Designing an antibody Fv against a bacterial YCII-related domain

How does an antibody hold on to a surface crowded with acids? Our target, a bacterial YCII-related domain-containing protein, offers a helical stretch and neighboring loops where glutamates and aspartates mingle with a lysine and a few nonpolar side chains. Charged groups are comfortable in water, so a binder that covers them has to offer something in return.

Here is the target: MNLWQYLNFVNKAEEMEMGKQLVLVGLVEPKKDKVEAFNEWYLGNHVEDTFNCPAITSVRCFKAQKGFLGDAPSGYMTIYEFEVEDAEVAEKLLGEYQSDPDSWEKREPNNGSMEIVGAGWYLEEIAFS

And here is the starting Fv: VH: EVKLEESGGGLVQPGGSMKLSCAASGFKFEYAVLDWVRQSPEKGLEWVAEILNKGSRMAIHYAESVKGRFTVSRDDSKSSVYLQMNSLRAEDTGIYYCSGVVLKYWGQGTLVTVSA VL: QVVLTQSPGIMSASPGEKVTITCSASSSVYLMYWFQQKPGTSPKLWIYSTSKLASGVPARFRGSGSGTSYSLTISRMEAEDAATYYCQQFSSSPQTFGGGTKLEIK

In silico complex, binder last:
């Protein structure tokens, strides 16, 4: 490894340490006897509506398949990736989108079909690729 | 149409107290962050306090210059935010703005004058 | 706390000139907000999230920057652009404003 290669490696490693991914994780499931309404509203509308928040760079919604060392905590897990690394800043940006009449399109309103089992902000601590 | 209207300003002596109110409409108040910002010729725009939404457990933050003397609160059922100001000082004189949706919407302001 | 230093404090520009107002942060921030204020009125959100124009803001305005260095640019000055412009951050608590840049028409 020559000096130039070494210096480039050090610079690259420092850049990687500064870019940590913040996510909002939602653990949700349909209310009893409201699976169809949940599919229509939550899966058909709400996840995409939330993704339209400019601060969100990606969303993936996962359906539980089975438990591992116990039951899965919810029927669905939705993971929203944010462009900022601070949860309080991200909450303000999401709240701005959700509260502003200029920032949303009219879609079907919340039809009461979803139960929120849990939700939280997580910052990437370590990553491998 | 988004509207914010401040009220409760006026003349008060140093050491006195005053409560400002802000009535809001035209946005989803329960999701909004609400702020108080003041303005004076000497200091320009100065952020005073914020109160976050329910998703953030209505966390409250204050500028260091007002901490311990001012209390912000909100009543989502009335779409209103309040600023209780105690132990007022001459340096608290200024126009007080209510602002919502992360400083996107502003009221017209209410003047607070602290003078002997 | 993050100190925002705007430069210049006051400037004049002729119609059609390019105007650049800078905002320097004492430590890195994620995003910069900009406000326009005319005498006797409340501040108006002008640019949000560094580069996005608020509703009704003319396309001649542009916001840019990252880290500690941000700017507001007017490609071609117009008389109605004469105002005071403030930068603002909420990436680090407490929220702070810059001292303002007064832009006058020649």
């Amino acid at each position: 490894m020559n000096l130039w290669q070494y210096l480039n490696f050090v610079n690259k490693a420092e850049e990687m340490e500064m870019g940590k991914q913040l996510v909002l994780v939602g653990l949700v499931e349909p209310k009893k006897d409201k699976v169809e309404a949940f599919n229509e509203w939550y899966l058909g509308n709400h996840v995409e509506d939330t993704f339209n928040c400019p601060a969100i760079t990606s969303v993936r919604c996962f359906k539980a398949q089975k438990g591992f060392l116990g039951d899965a905590p919810s029927g669905y897990m939705t993971i929203y990736e944010f462009e900022v690394e601070d949860a309080e800043v991200a909450e303000k940006l999401l709240g701005e989108y959700q509260s502003d009449p200029d920032s949303w399109e009219k879609r079907e309103p919340n039809n009461g079909s979803m139960e929120i089992v849990g939700a939280g902000w997580y910052l990437e601590e370590i990553a491998f690729s | 149409e988004v509207k914010l209207e401040e009220s409760g300003g006026g003349l008060v002596q140093p050491g006195g107290s005053m409560k400002l109110s802000c009535a809001a409409s035209g946005f989803k108040f329960e999701y909004a962050v609400l702020d108080w910002v003041r303005q004076s010729p000497e200091k320009g725009l100065e952020w005073v306090a914020e109160i976050l939404n329910k998703g953030s457990r209505m966390a409250i933050h204050y500028a260091e210059s007002v901490k311990g003397r001012f209390t912000v609160s909100r009543d989502d059922s009335k779409s209103s935010v309040y600023l209780q100001m105690n132990s007022l000082r001459a340096e608290d004189t200024g126009i007080y703005y209510c602002s919502g949706v992360v400083l996107k919407y502003w009221g017209q302001g209410t003047l607070v004058t602290v003078s002997a | 706390q993050v100190v925002l230093t705007q430069s210049p404090g006051i400037m004049s520009a002729s119609p059609g000139e390019k105007v650049t107002i800078t905002c320097s942060a004492s430590s890195s921030v994620y995003l910069m907000y900009w406000f326009q204020q005319k005498p006797g009125t409340s501040p108006k959100l002008w640019i949000y999230s560094t580069s996005k124009l608020a509703s009704g803001v003319p396309a001649r305005f542009r916001g840019s920057g990252s880290g500690t260095s941000y700017s507001l640019t007017i490609s071609r000055m117009e008389a109605e652009d004469a105002a005071t412009y403030y930068c603002q951050q909420f990436s680090s608590s407490p929220q702070t404003f810059g001292g303002g840049t007064k832009l006058e028409i020649k």

Residues are numbered sequentially along each chain, not by an antibody scheme, and binder positions carry the label VH or VL. All structures here are models, and every effect on binding is an estimate that no experiment has tested.

At the outset, VH E50 forms a salt bridge with target K92, and VH S56 and VL Y33 hydrogen-bond to target E91 and E96. CDR-H3 lies across target K92 through D102, while VL Y30 covers the loop at target V84 to D86. Each mutant is compared with the working design, the best one so far, beginning with this Fv.

Mutant 1. VH S56H together with VL Y33H is predicted to bind far worse. The serine and tyrosine each offer a hydroxyl to a target glutamate, E91 and E96 respectively. Histidine can donate a hydrogen bond too, but it is bulkier than serine and shorter than tyrosine, so it may miss those partners. The mutant cannot be placed reliably, and either substitution could be responsible.

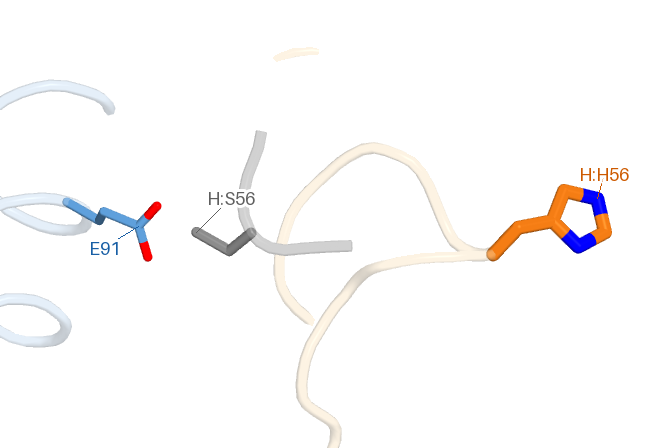
VH S56H near target E91, overlaid on the working design's pose, with the old side chain gray, the new one orange and target residues blue. Only one of the repeated predictions is pictured each time, with dashes for its possible hydrogen bonds; the discussion ignores those that don't recur across predictions.

Mutant 2. With VH Y31F and VL K52L, the Fv is predicted to bind better. VH Y31 rests against target Q98 and S99, and the phenylalanine keeps the S99 contact. In CDR-L2, the lysine only grazes target P54, whereas leucine settles against it. A nonpolar side chain plausibly suits that proline ring, though we cannot divide the credit. Both substitutions enter the working design.

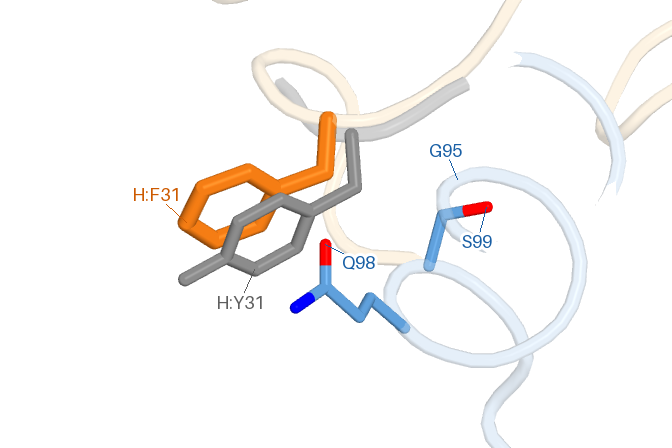
VH Y31F with target G95, Q98 and S99.

Mutant 3. Next come VH Y105Q and VL Y30F, a pair predicted to bind far worse. VH Y105 hydrogen-bonds to target D100 and lies against it and P101, while VL Y30 covers target V84, E85 and D86. Glutamine gives up the ring at one site, and phenylalanine the hydroxyl at the other. Without a dependable model of the complex, we cannot say which loss matters.

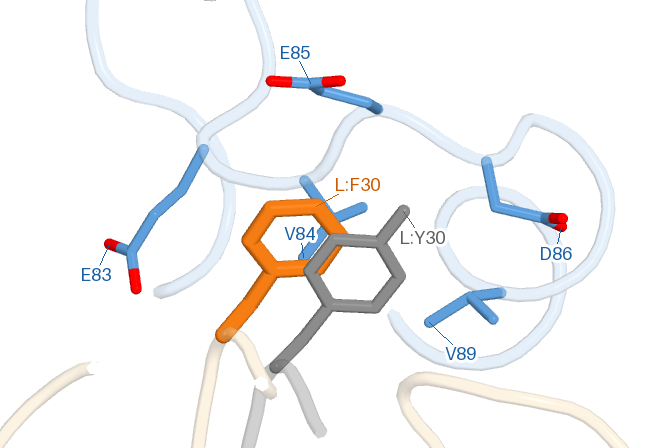
VL Y30F beside the target's E83 to D86 and V89.

Mutant 4. VH F27Y, on its own, is predicted to bind worse. This CDR-H1 phenylalanine makes only glancing contact with target S99, P101 and W104, yet adding a hydroxyl leaves the binding arrangement uncertain. Those contacts explain little; perhaps the ring helps shape its own loop in a space that disfavors a polar tip.

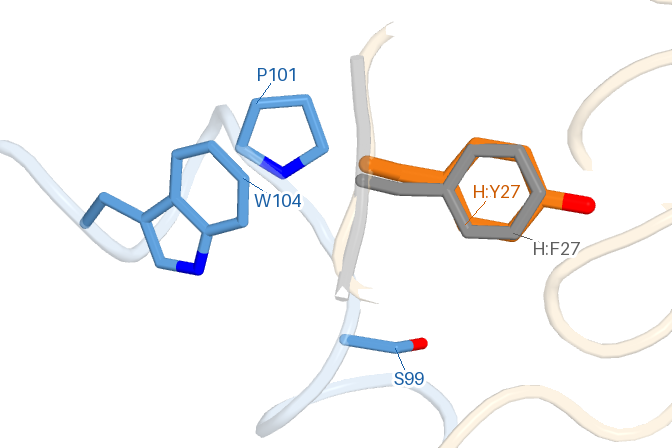
VH F27Y with target S99, P101 and W104.

Mutant 5. When VH F27E is combined with VL Y33R, predicted binding is far worse. Arginine might seem a natural partner for target E96, but it replaces a tyrosine that already hydrogen-bonds to that glutamate and leans against it. Meanwhile, VH position 27 trades a nonpolar ring for a charge near target P101 and W104. No trustworthy complex emerges to show whether a salt bridge forms.

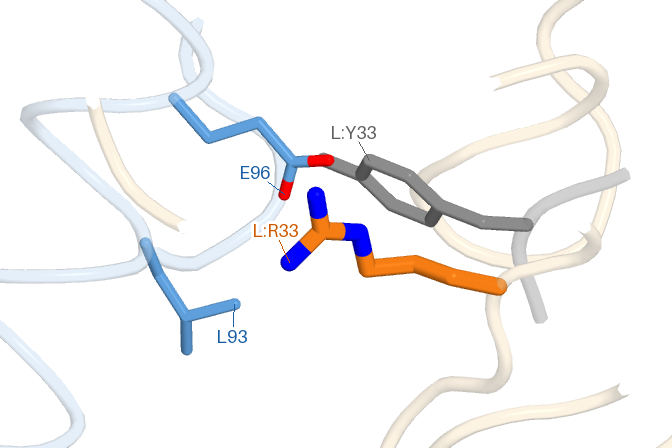
VL Y33R with target L93 and E96.

Mutant 6. The combination of VL L31W and VL S91A is predicted to bind worse. Tryptophan meets target L93 as leucine does, and alanine, like serine, only brushes target V89. The differences lie elsewhere: VL Y30 gains a hydrogen bond to the backbone of target E85 but loses its packing against E85 and D86, and VL L52 leaves target P54. The larger ring may be displacing its neighbors, although it is not tested alone.

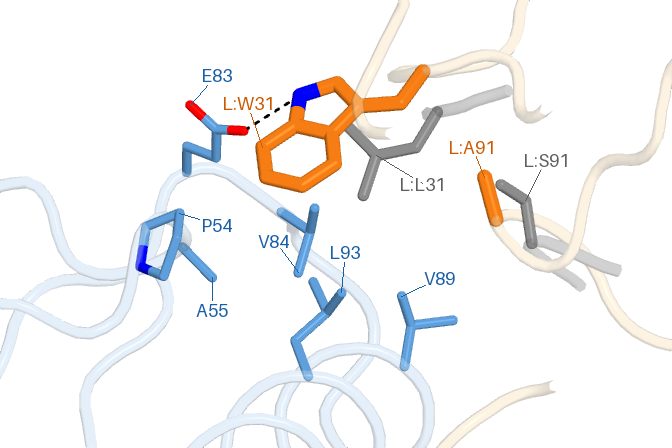
VL L31W and VL S91A with target P54, V84, V89 and L93.

Mutant 7. VH K28R is predicted to bind about as well as the working design. Both residues touch target W104 and make a main-chain hydrogen bond with target S99. Arginine adds a hydrogen bond to the backbone of target Q98 and some contact with S99, perhaps too exposed to water to pay off. We keep the lysine.

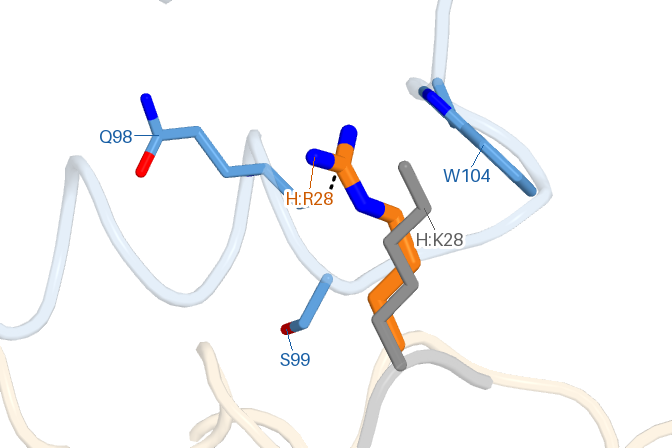
VH K28R with target Q98, S99 and W104.

Mutant 8. Isoleucine at two positions, VH F27I and VL Y33I, gives a mutant predicted to bind far worse. Both sites remain hydrophobic, but a branched side chain cannot reproduce the flat ring near target P101, nor the tyrosine's hydrogen bond to target E96. The modeled placement is unreliable, and the two effects cannot be separated.

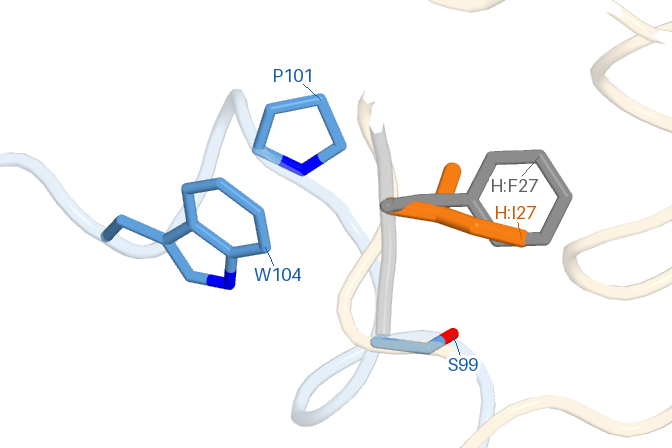
VH F27I with target S99, P101 and W104.

Mutant 9. Now take VH K104H with VL M32I, which is predicted to bind far better. The CDR-H3 lysine forms salt bridges with target D100 and D102. Histidine gives these up, hydrogen-bonds to target E96 and D100, and nestles against E96. New contacts also appear between VH F27 and target P101, VH L52 and target K92, and VH V101 and target S99. A compact polar ring may fit between the acids at less cost in lost water than a charged amine. VL position 32 has no consistent target contact with either residue, but it could contribute indirectly. We carry both substitutions forward.

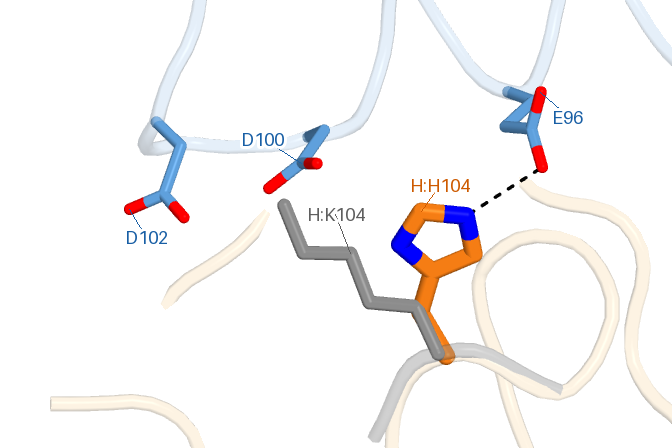
VH K104H with target E96, D100 and D102.

Mutant 10. The single substitution VH V33Q is predicted to bind better. Valine and glutamine both sit against target K92, while the contacts of VH K28 with target S99 and VH V102 with target K92 disappear. An amide may be a more agreeable neighbor for a lysine, but no new hydrogen bond appears, and the contacts do not account for the gain. The glutamine joins the working design.

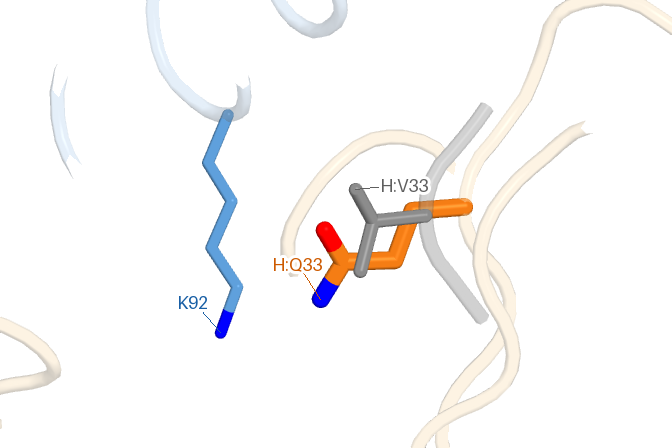
VH V33Q next to target K92.

Mutant 11. For VH K54E plus VL Y30E, the prediction is worse binding. VH position 54 stays largely clear of the target. VL Y30 spreads over target V84, E85, D86 and V89; glutamate keeps V84 and hydrogen-bonds to the backbone of E85 and D86, but brings its negative charge close to D86. VL Y48 gains contact with target E96, and VL F90 loses target L93. Repulsion and reduced coverage may outweigh the new bonds.

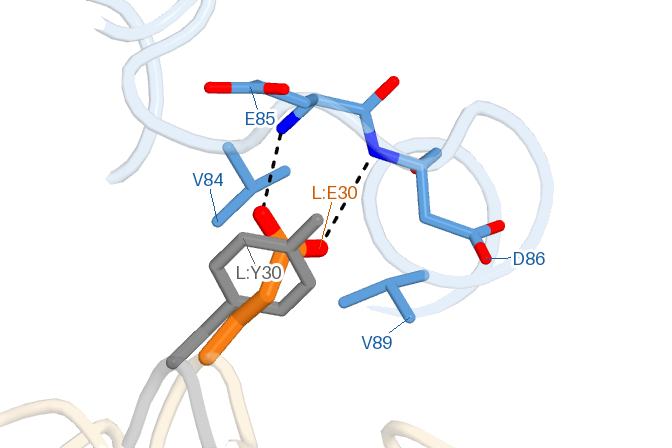
VL Y30E with target V84, E85, D86 and V89.

Mutant 12. VL Y30E by itself is predicted to bind far worse. The tyrosine's broad contact with target V84 to D86 and V89 gives way to no well-defined arrangement, supporting the idea that an acid suits this acidic loop poorly. The milder loss in mutant 11 suggests some compensation from VH K54E, which the contacts leave unexplained.

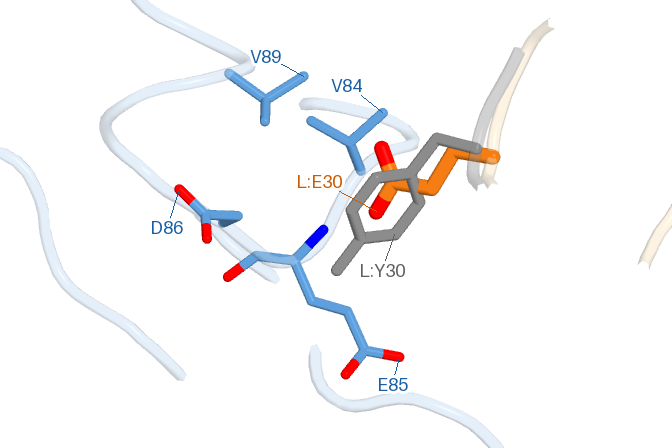
VL Y30E overlaid on the working design's pose, with target V84, E85, D86 and V89.

Mutant 13. Pair VH L34M with VL Y30E, and the Fv is predicted to bind far worse. Neither residue at VH position 34 engages the target consistently. The glutamate again touches target V84 and bonds to the backbone of E85 and D86, but the Fv sits differently and VL F90 loses target L93. The methionine brings no evident rescue.

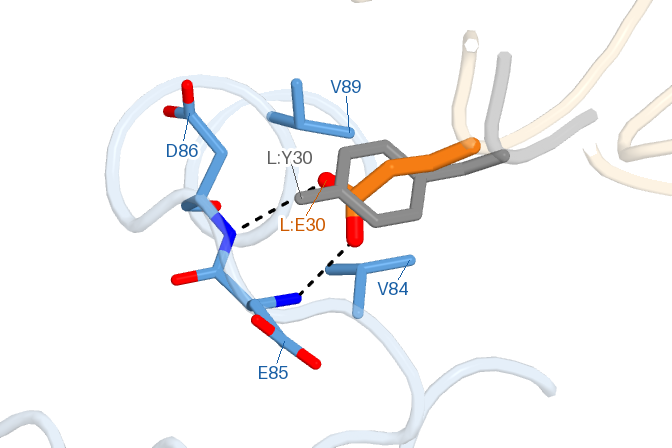
VL Y30E from this mutant, with target V84, E85, D86 and V89.

Mutant 14. VH L52P and VL F90I together are predicted to bind worse. The proline loses the leucine's faint contact with target K92. In CDR-L3, phenylalanine presses against target K92 and L93, whereas isoleucine only skims these and V89. VH M58 picks up target E88, E91 and K92, apparently without making up the difference. The smaller side chain probably underfills this patch, though proline could also distort CDR-H2.

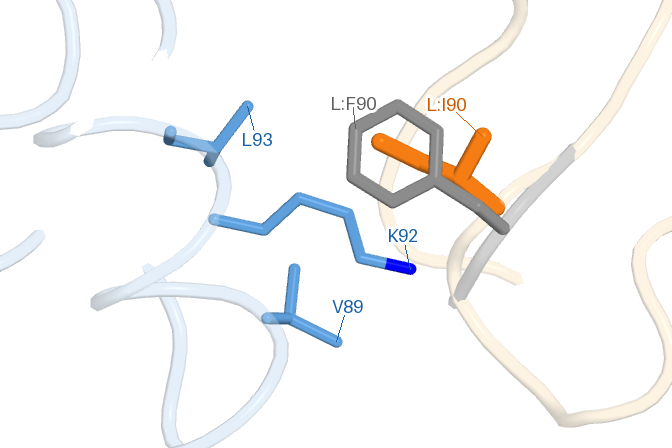
VL F90I with target V89, K92 and L93.

Mutant 15. Combining VH S56H with VH H104I yields a mutant predicted to bind far worse. The serine hydrogen-bonds to target E91, and the original histidine to target E96 and D100. Isoleucine's side chain cannot supply such bonds, and the new histidine may crowd E91. With no credible placement and two substitutions, these remain inferences.

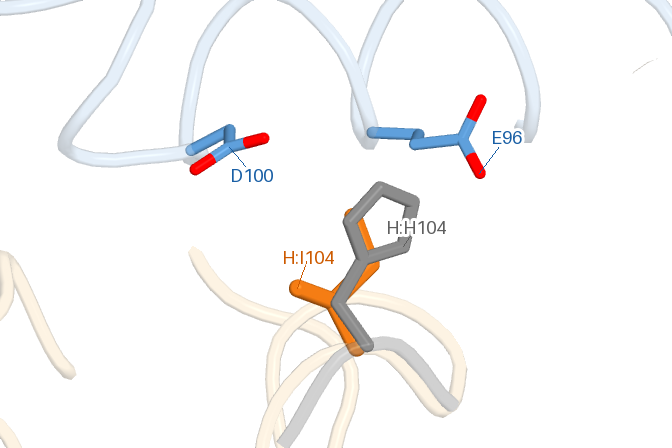
VH H104I overlaid on the working design's pose, with target E96 and D100.

The best design overall is mutant 10, carrying VH Y31F, V33Q and K104H with VL M32I and K52L. It is predicted to bind far better than the starting Fv, and its interface is modeled with confidence.

Its sequence is: VH: EVKLEESGGGLVQPGGSMKLSCAASGFKFEFAQLDWVRQSPEKGLEWVAEILNKGSRMAIHYAESVKGRFTVSRDDSKSSVYLQMNSLRAEDTGIYYCSGVVLHYWGQGTLVTVSA VL: QVVLTQSPGIMSASPGEKVTITCSASSSVYLIYWFQQKPGTSPKLWIYSTSLLASGVPARFRGSGSGTSYSLTISRMEAEDAATYYCQQFSSSPQTFGGGTKLEIK

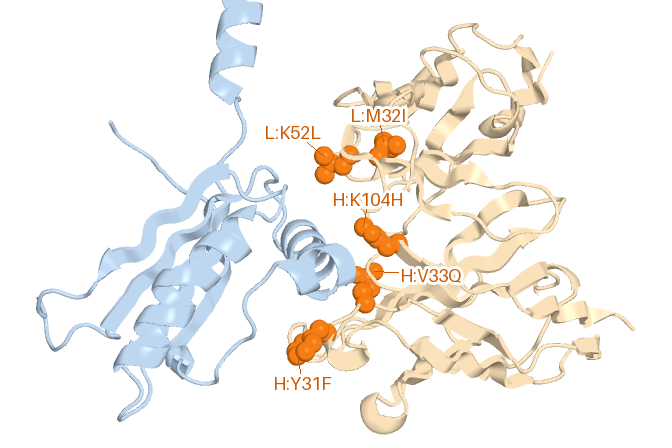
The final complex, with the target pale blue, the binder pale orange and side chains that differ from the start as orange spheres.

So what does this target want? The predictions favor meeting its acids with well-placed hydrogen-bond donors that need no charge: VH S56 for target E91, VL Y33 for E96, VH Y105 for D100, and VH H104 between E96 and D100. Target K92 is met by the acid VH E50, with glutamine preferred to valine at VH 33.

Around these, the models favor close-fitting rings and aliphatic groups: VL Y30 over the target's V84 to D86 loop, VL L31 and F90 at target L93, VL L52 at target P54, VH F27 and F31 near target S99, P101 and W104, and VH V101 and V102 against target E96. Many of these preferences rest on paired substitutions or on contacts alone, so hold them loosely.

The clearest things to avoid are glutamate at VL 30 and tyrosine at VH 27, each predicted to bind worse on its own. Mutants that enlarge VH S56 or VL L31, or replace VL Y33, VL F90, VH H104 or VH Y105, also fare poorly, though always alongside another substitution. Finally, an added hydrogen bond or a retained salt bridge is no guarantee of better predicted binding here; the whole side chain has to fit.